Sequence variants of a minibinder against YnfB

The target was the UPF0482 protein YnfB from Escherichia coli, and the binder was a 66-residue, three-helix minibinder. All structures and outcomes described here were computed, and none came from an assay.

Target sequence: ETNKLVIESGDSAQSRQRAAMEKEQWNDTRNLRQKVNKRTEKEWDKADAAFDNRDKCEQSANINAYWEPNTLRCLDRRTGRVIIP

Starting design: SEKQKRVIARLEAARAAASSPSDRRFLAYIKKIIDKALSIDGDLDQDLYDKKNGDGEESLKKLLSN

This is the structural model for those sequences.
């Protein structure tokens, strides 16, 4: 008490307890990490799909196919309807 | 992730090939998606740091709720 002993984790029991607490924290955040990973993968999937859809529409042999970038749709120039190129 | 690397590579290629306002508008949409994904990753890293320091998950929970 009268000493400001900074007890570094040289005590092996303290070191094992710290390691166990860190493993438990990692496990406790597992659901959060999974939710975050699912959420970010949805965004990356969304971007990848947008590239695919634009590529399919622009590379289509259909001369009436137009890529509409604000709504991310491939439209028929003559009818204004969504098409699957 | 591999999806992340693929999307970034496609973005860079599309930026180099962009020649029209439609191209640039599409790329702006893609950038918004990427910025959101990176923000979610960054908020997770900050919340994990804050959790070790006792400042919890509030910002990330709010972001995930949207």
């Amino acid at each position: 008490e009268t000493n400001k002993l900074v007890i570094e984790s040289g005590d092996s029991a303290q070191s094992r307890q710290r390691a166990a607490m860190e493993k438990e924290q990692w496990n406790d955040t597992r659901n959060l990490r999974q939710k975050v990973n699912k959420r970010t993968e949805k965004e990356w999937d969304k971007a990848d799909a947008a590239f695919d859809n634009r590529d399919k529409c622009e590379q289509s042999a259909n001369i009436n196919a137009y890529w509409e970038p604000n709504t991310l749709r491939c439209l028929d120039r003559r009818t204004g309807r969504v098409i699957i190129p | 992730s591999e999806k992340q690397k693929r999307v970034i590579a496609r973005l860079e290629a599309a930026r180099a090939a962009a020649s029209s306002p439609s191209d640039r508008r599409f790329l702006a949409y893609i950038k918004k998606i990427i910025d959101k994904a990176l923000s979610i990753d960054g908020d997770l890293d900050q919340d994990l740091y804050d959790k070790k320091n006792g400042d919890g998950e509030e910002s990330l929970k709010k972001l995930l709720s949207n």

The starting design lay along a long target helix. On binder helix 1, Lys3, Arg6 and Arg10 faced an acidic stretch formed by target Asp45, Asp48, Asp52 and Asp55. Binder Val7, Ile34, Ala37 and Leu38 gathered around target Trp44, while Phe26 and Ile30 of binder helix 2 met target Phe51. Helix 3 reached target Leu32, Val36 and Arg39. Each round mutated the current lead, meaning the best design so far, beginning with this one.

Round 1. Arginine in place of Gln4, with leucine in place of Lys51, kept predicted affinity about the same. Binder Arg4 rested against target Trp44 as the glutamine had, and Leu51 reached target Gln25, where the lysine had had no consistent partner. The added contact brought no clear advantage, and the lead was unchanged.

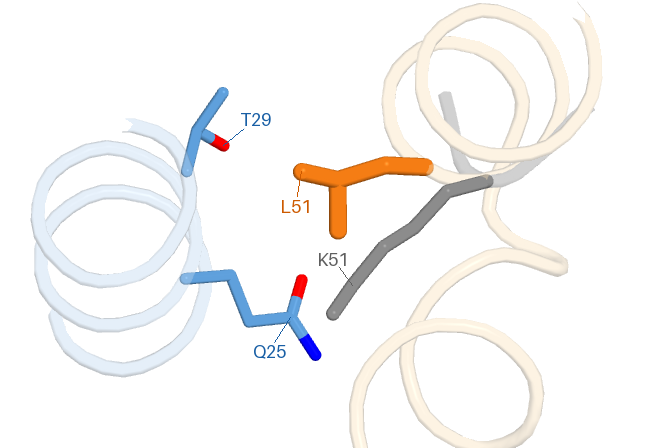
Leucine in place of Lys51 near target Gln25 and Thr29, with the old side chain gray, the new one orange and target residues blue. Here and below, any dashes link polar atoms that lie close in one sampled model; some don't hold up in repeat predictions, and the text doesn't count them.

Round 2. Introducing valine in place of Ala14 and aspartate in place of Leu63 sharply decreased predicted affinity. Binder Ala14 had grazed target Phe51 and Arg54, and Leu63 had grazed target Arg39. The variant could not be placed reliably, which such light contacts hardly explained. Both new residues generally suit helices less well, so the binder's fold may have suffered.

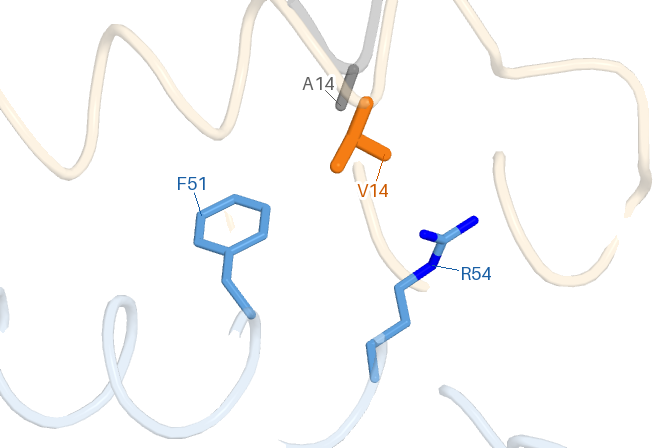
Valine in place of Ala14, with target Phe51 and Arg54.

Round 3. The binder with histidine in place of Ile33 and tryptophan in place of Ala37 was a far weaker predicted hit than the current lead. Ile33 had lain against target Glu43, Lys46 and Ala47, and Ala37 against target Glu43 and Trp44. No dependable complex emerged, perhaps because the helices ran too close here to admit bulky rings.

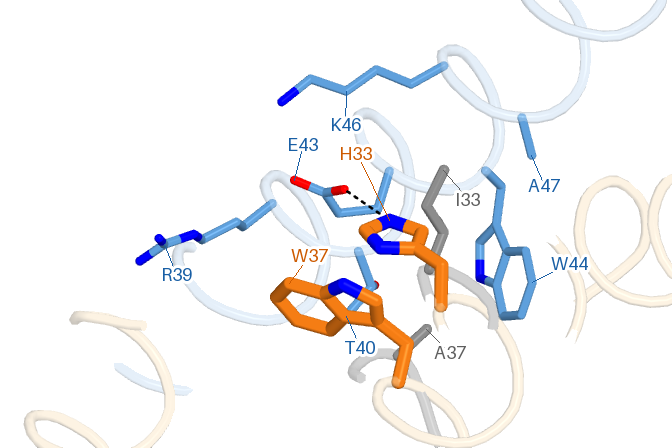
Histidine in place of Ile33 and tryptophan in place of Ala37, with target Arg39, Thr40, Glu43, Trp44, Lys46 and Ala47.

Round 4. Computationally, the binder carrying asparagine in place of Lys3 and proline in place of Ala37 bound very unfavorably compared with the current lead. The variant's position on the target was uncertain. Neutral asparagine could not reproduce the salt bridge from Lys3 to target Asp45, and proline probably distorted helix 2. Either might have been enough.

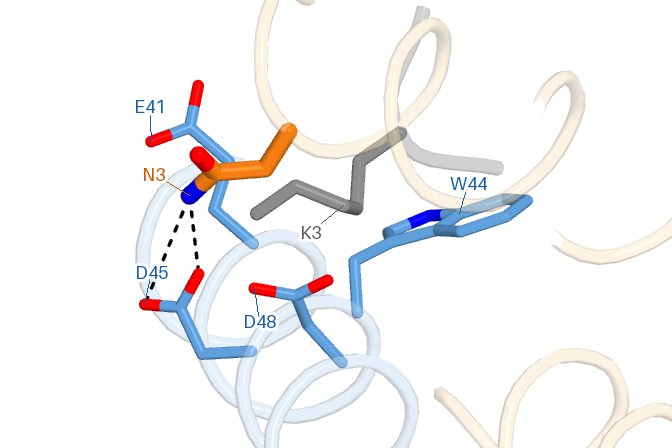
Asparagine in place of Lys3, with target Glu41, Trp44, Asp45 and Asp48.

Round 5. With the current lead as the baseline, asparagine in place of Ser1 and serine in place of Asp41 kept predicted affinity roughly level. Binder Asn1 turned a faint contact with target Glu41 into a hydrogen bond, while Ser41 skimmed target Val36 and Thr40 as the aspartate had. A hydrogen bond at a flexible chain end may have been worth little, and neither mutation was kept.

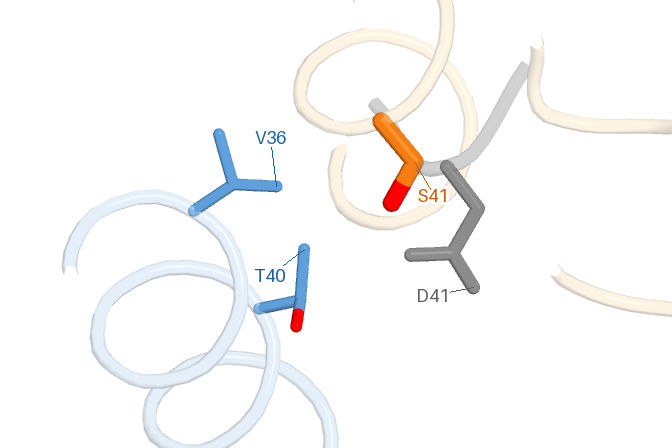
Serine in place of Asp41, with target Val36 and Thr40.

Round 6. As a result of isoleucine in place of Arg25 and alanine in place of Leu27, predicted affinity was neither appreciably gained nor lost. Binder Ile25 retained the contact with target Asn70 and added Pro69 in the same loop, while position 27 had no regular target partner before or after. Small gains and losses elsewhere may have balanced out, and the starting design remained the lead.

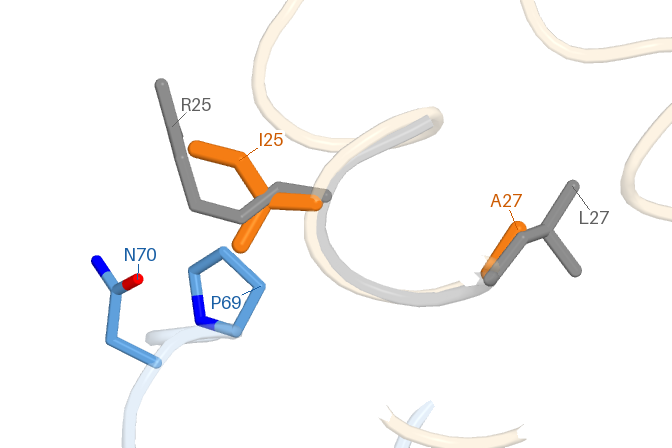
Isoleucine in place of Arg25 and alanine in place of Leu27, with target Pro69 and Asn70.

Round 7. Tryptophan in place of Gln4, with leucine in place of Ser22, greatly lowered predicted affinity. Gln4 had leaned on target Trp44, and Ser22 had just reached target Pro69. The larger side chains may have crowded these sites, but the resulting complex was too uncertain to tell.

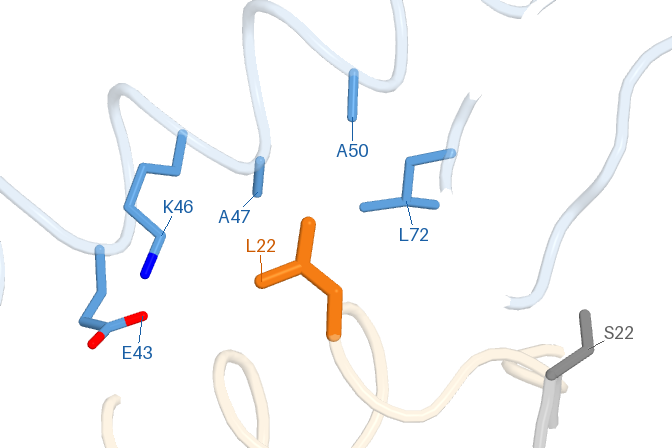
Leucine in place of Ser22, with the old binder overlaid on the new pose, beside target Glu43, Lys46, Ala47, Ala50 and Leu72.

Round 8. Introducing tyrosine in place of Val7 and lysine in place of Leu11 decreased modelled affinity steeply. Val7 had nestled among target Trp44, Ala47 and Asp48, with Leu11 at the edge of target Phe51. No convincing arrangement remained. Tyrosine may have been too large for the valine's space, or lysine may have brought charge into a nonpolar region.

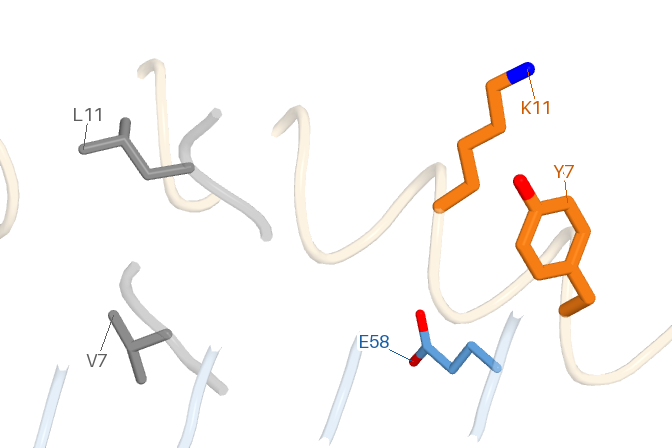
Tyrosine in place of Val7 and lysine in place of Leu11, with the old binder overlaid on the new pose, beside target Glu58.

Round 9. The binder with lysine in place of Arg10 and valine in place of Ser22 was a much weaker predicted hit than the current lead. Arg10 had bridged target Asp48, Asp52 and Asp55 while lying against Phe51, and the variant found no reliable placement. Lysine kept the charge but lacked the broad guanidinium group that can engage several carboxylates. However, binder Ser22 had also changed in round 7, so its loss was another plausible cause.

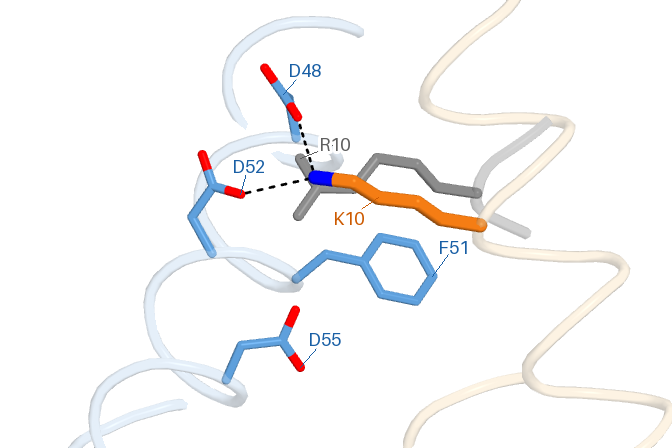
Lysine in place of Arg10, with target Asp48, Phe51, Asp52 and Asp55.

Round 10. Computationally, the binder carrying asparagine in place of Ile33 and tryptophan in place of Leu64 bound far less favorably than the current lead. The variant's contacts could not be assigned with confidence. As in round 3, a more polar residue at binder position 33 may have covered target Ala47 poorly. Tryptophan may also have overfilled the leucine's site by target Val36 and Arg39.

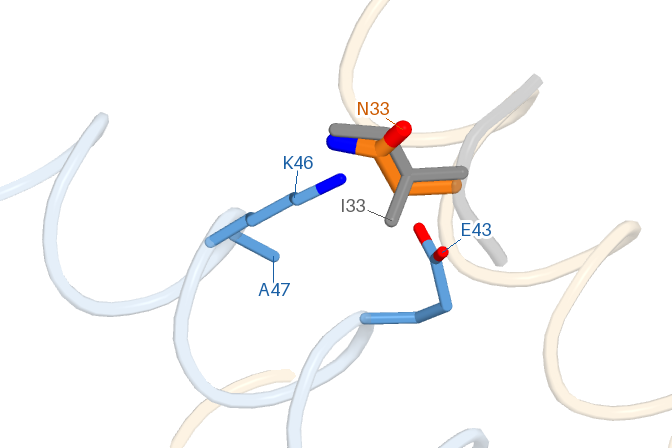
Asparagine in place of Ile33, with target Glu43, Lys46 and Ala47.

Round 11. With the current lead as the baseline, tyrosine in place of Leu11 and leucine in place of Lys51 raised predicted affinity slightly. Binder Tyr11 only brushed target Phe51, as its predecessor had, and Leu51 made faint contact with target Gln25 and Thr29. These contacts explained little, and Leu51 had shown no benefit alongside Arg4 in round 1. Both mutations were carried forward.

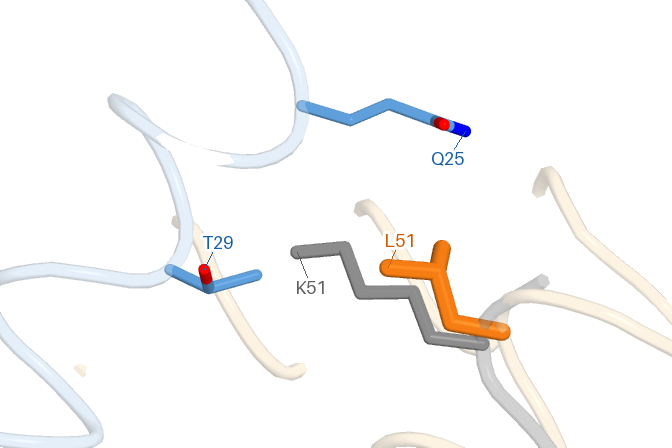
Leucine in place of Lys51, with target Gln25 and Thr29.

Round 12. As a result of valine in place of Arg10 and glutamine in place of Tyr29, some predicted affinity was probably lost. Binder Val10 still touched target Phe51 but gave up the arginine's salt bridges, while Gln29 kept target Leu72 and added Asn70. Poorer charge pairing was a likely cause, although binder Arg6 regained a bridge to target Asp52. The lead stayed as it was.

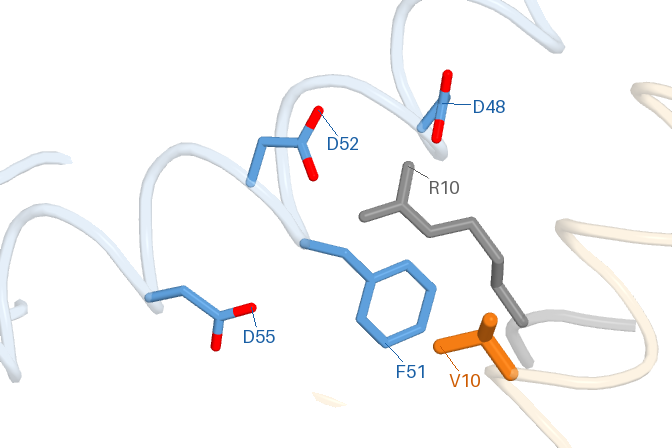
Valine in place of Arg10, with target Asp48, Phe51, Asp52 and Asp55.

Round 13. Arginine in place of Gln4, with isoleucine in place of Arg25, raised predicted affinity. Binder Arg4 preserved the contact with target Trp44, and Ile25 covered target Pro69 and Asn70, where the lead's arginine had met only Pro69. Arginine can interact well with aromatic rings, and isoleucine suits proline's nonpolar surface. Yet the two had appeared without gain in rounds 1 and 6 respectively, suggesting that context mattered. Both joined the lead.

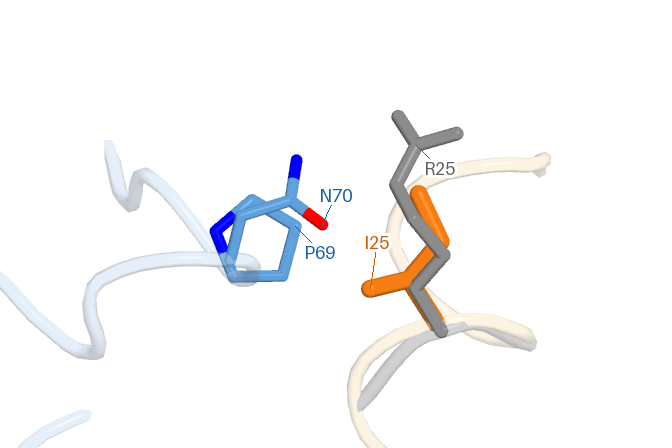
Isoleucine in place of Arg25, with target Pro69 and Asn70.

Round 14. Introducing serine in place of Asp23 and tyrosine in place of Asp47 greatly decreased predicted affinity. Binder Asp23 had formed a salt bridge with target Arg54, despite the like charge of nearby target Glu58, whereas Asp47 had had no lasting target contact. No trustworthy complex resulted. The missing bridge was the more obvious suspect, though it was not tested alone.

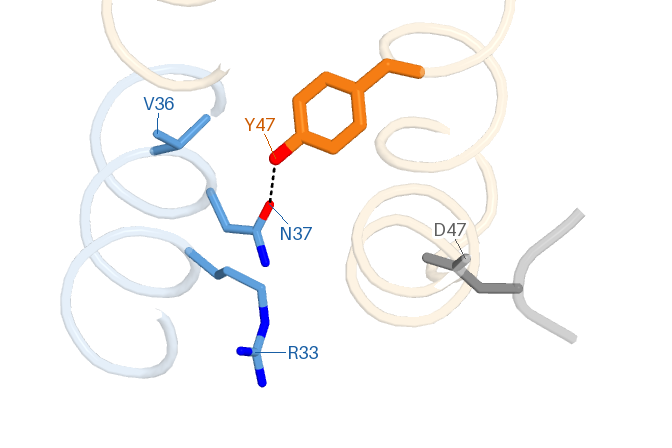
Tyrosine in place of Asp47, with the old binder overlaid on the new pose, beside target Arg33, Val36 and Asn37.

Round 15. The binder with tyrosine in place of Arg10 and tryptophan in place of Ile25 was a far weaker predicted hit than the current lead. The variant's binding mode was unresolved. Tyrosine offered no charge to the target's aspartates, and tryptophan may have been too bulky beside target Pro69 and Asn70.

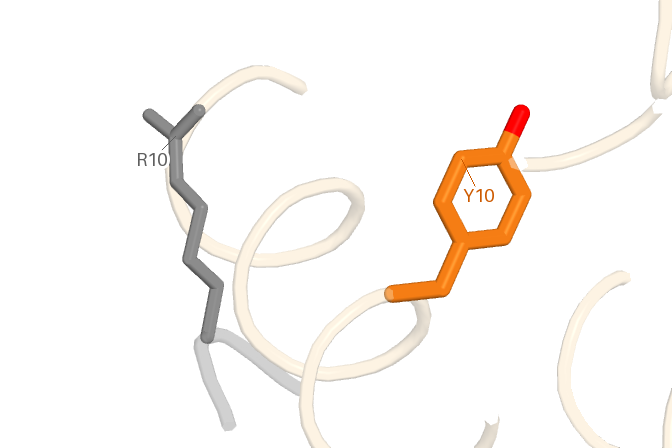
Tyrosine in place of Arg10, with the old binder overlaid on the new pose and no target residues drawn.

Round 16. Computationally, the binder carrying methionine in place of Ile30 and leucine in place of Asp41 bound comparably to the current lead. Binder Met30 stayed on target Phe51 and exchanged target Ala47 for Ala50 and Leu72, while Leu41 sat against target Thr40 as the aspartate had. One nonpolar arrangement apparently served as well as another, and neither mutation was retained.

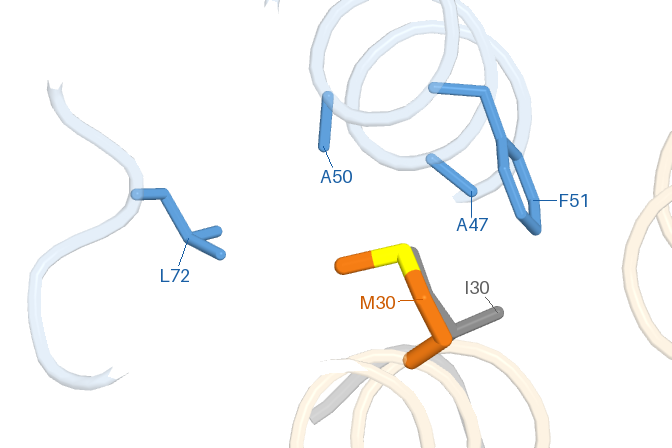
Methionine in place of Ile30, with target Ala47, Ala50, Phe51 and Leu72.

Round 17. With the current lead as the baseline, lysine in place of Asp41 and histidine in place of Asn66 raised predicted affinity. Binder Lys41 touched target Thr40 more lightly than the aspartate had, and His66 just reached target Leu32 and Lys35, where the lead's asparagine had had no stable partner. These contacts did not explain the gain, although added positive charge may have suited the acidic target helix. Both mutations were kept.

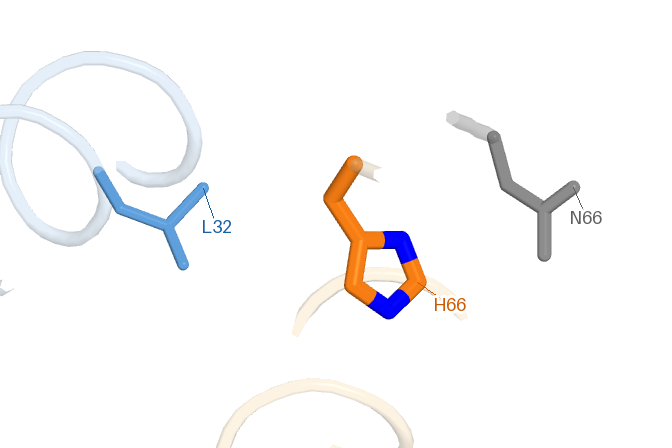
Histidine in place of Asn66, with the old binder overlaid on the new pose, beside target Leu32.

The round 17 design was the best overall, with a confidently modelled interface and far better predicted binding than the start. It carried Arg4, Tyr11, Ile25, Lys41, Leu51 and His66.

Final design: SEKRKRVIARYEAARAAASSPSDRIFLAYIKKIIDKALSIKGDLDQDLYDLKNGDGEESLKKLLSH

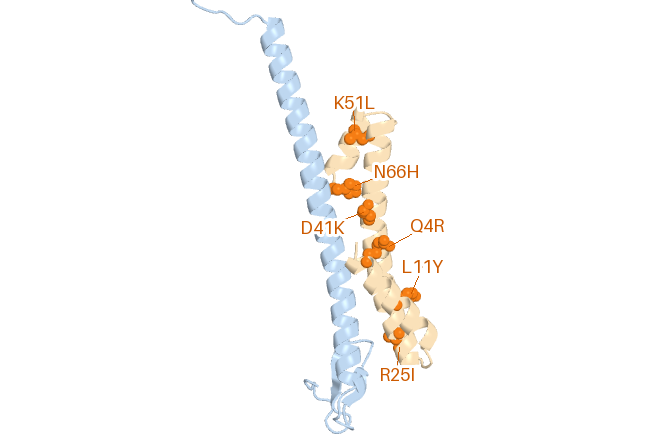
The final complex, with the target pale blue, the binder pale orange and side chains that differ from the start as orange spheres.

The predictions favored a binder that met the target's acidic stretch with positive side chains at positions 3, 6 and 10, particularly arginine at 10, and paired Asp23 with target Arg54. They also favored compact nonpolar residues at binder positions 7, 33 and 37, around target Trp44 and Ala47. Binder Phe26, never varied, supplied broad aromatic packing near target Phe51, where position 30 accepted isoleucine or methionine. At the margins, the best design combined Arg4 on target Trp44, Ile25 on the target loop and Lys41 near target Thr40.

The predictions disfavored variants that removed the salt bridges of binder Lys3, Arg10 or Asp23, put large rings at binder positions 4, 7, 25 or 37, made position 33 polar, replaced Ser22 with a hydrophobic residue, or placed proline within helix 2. Because every round changed two residues, each of these preferences remained an inference.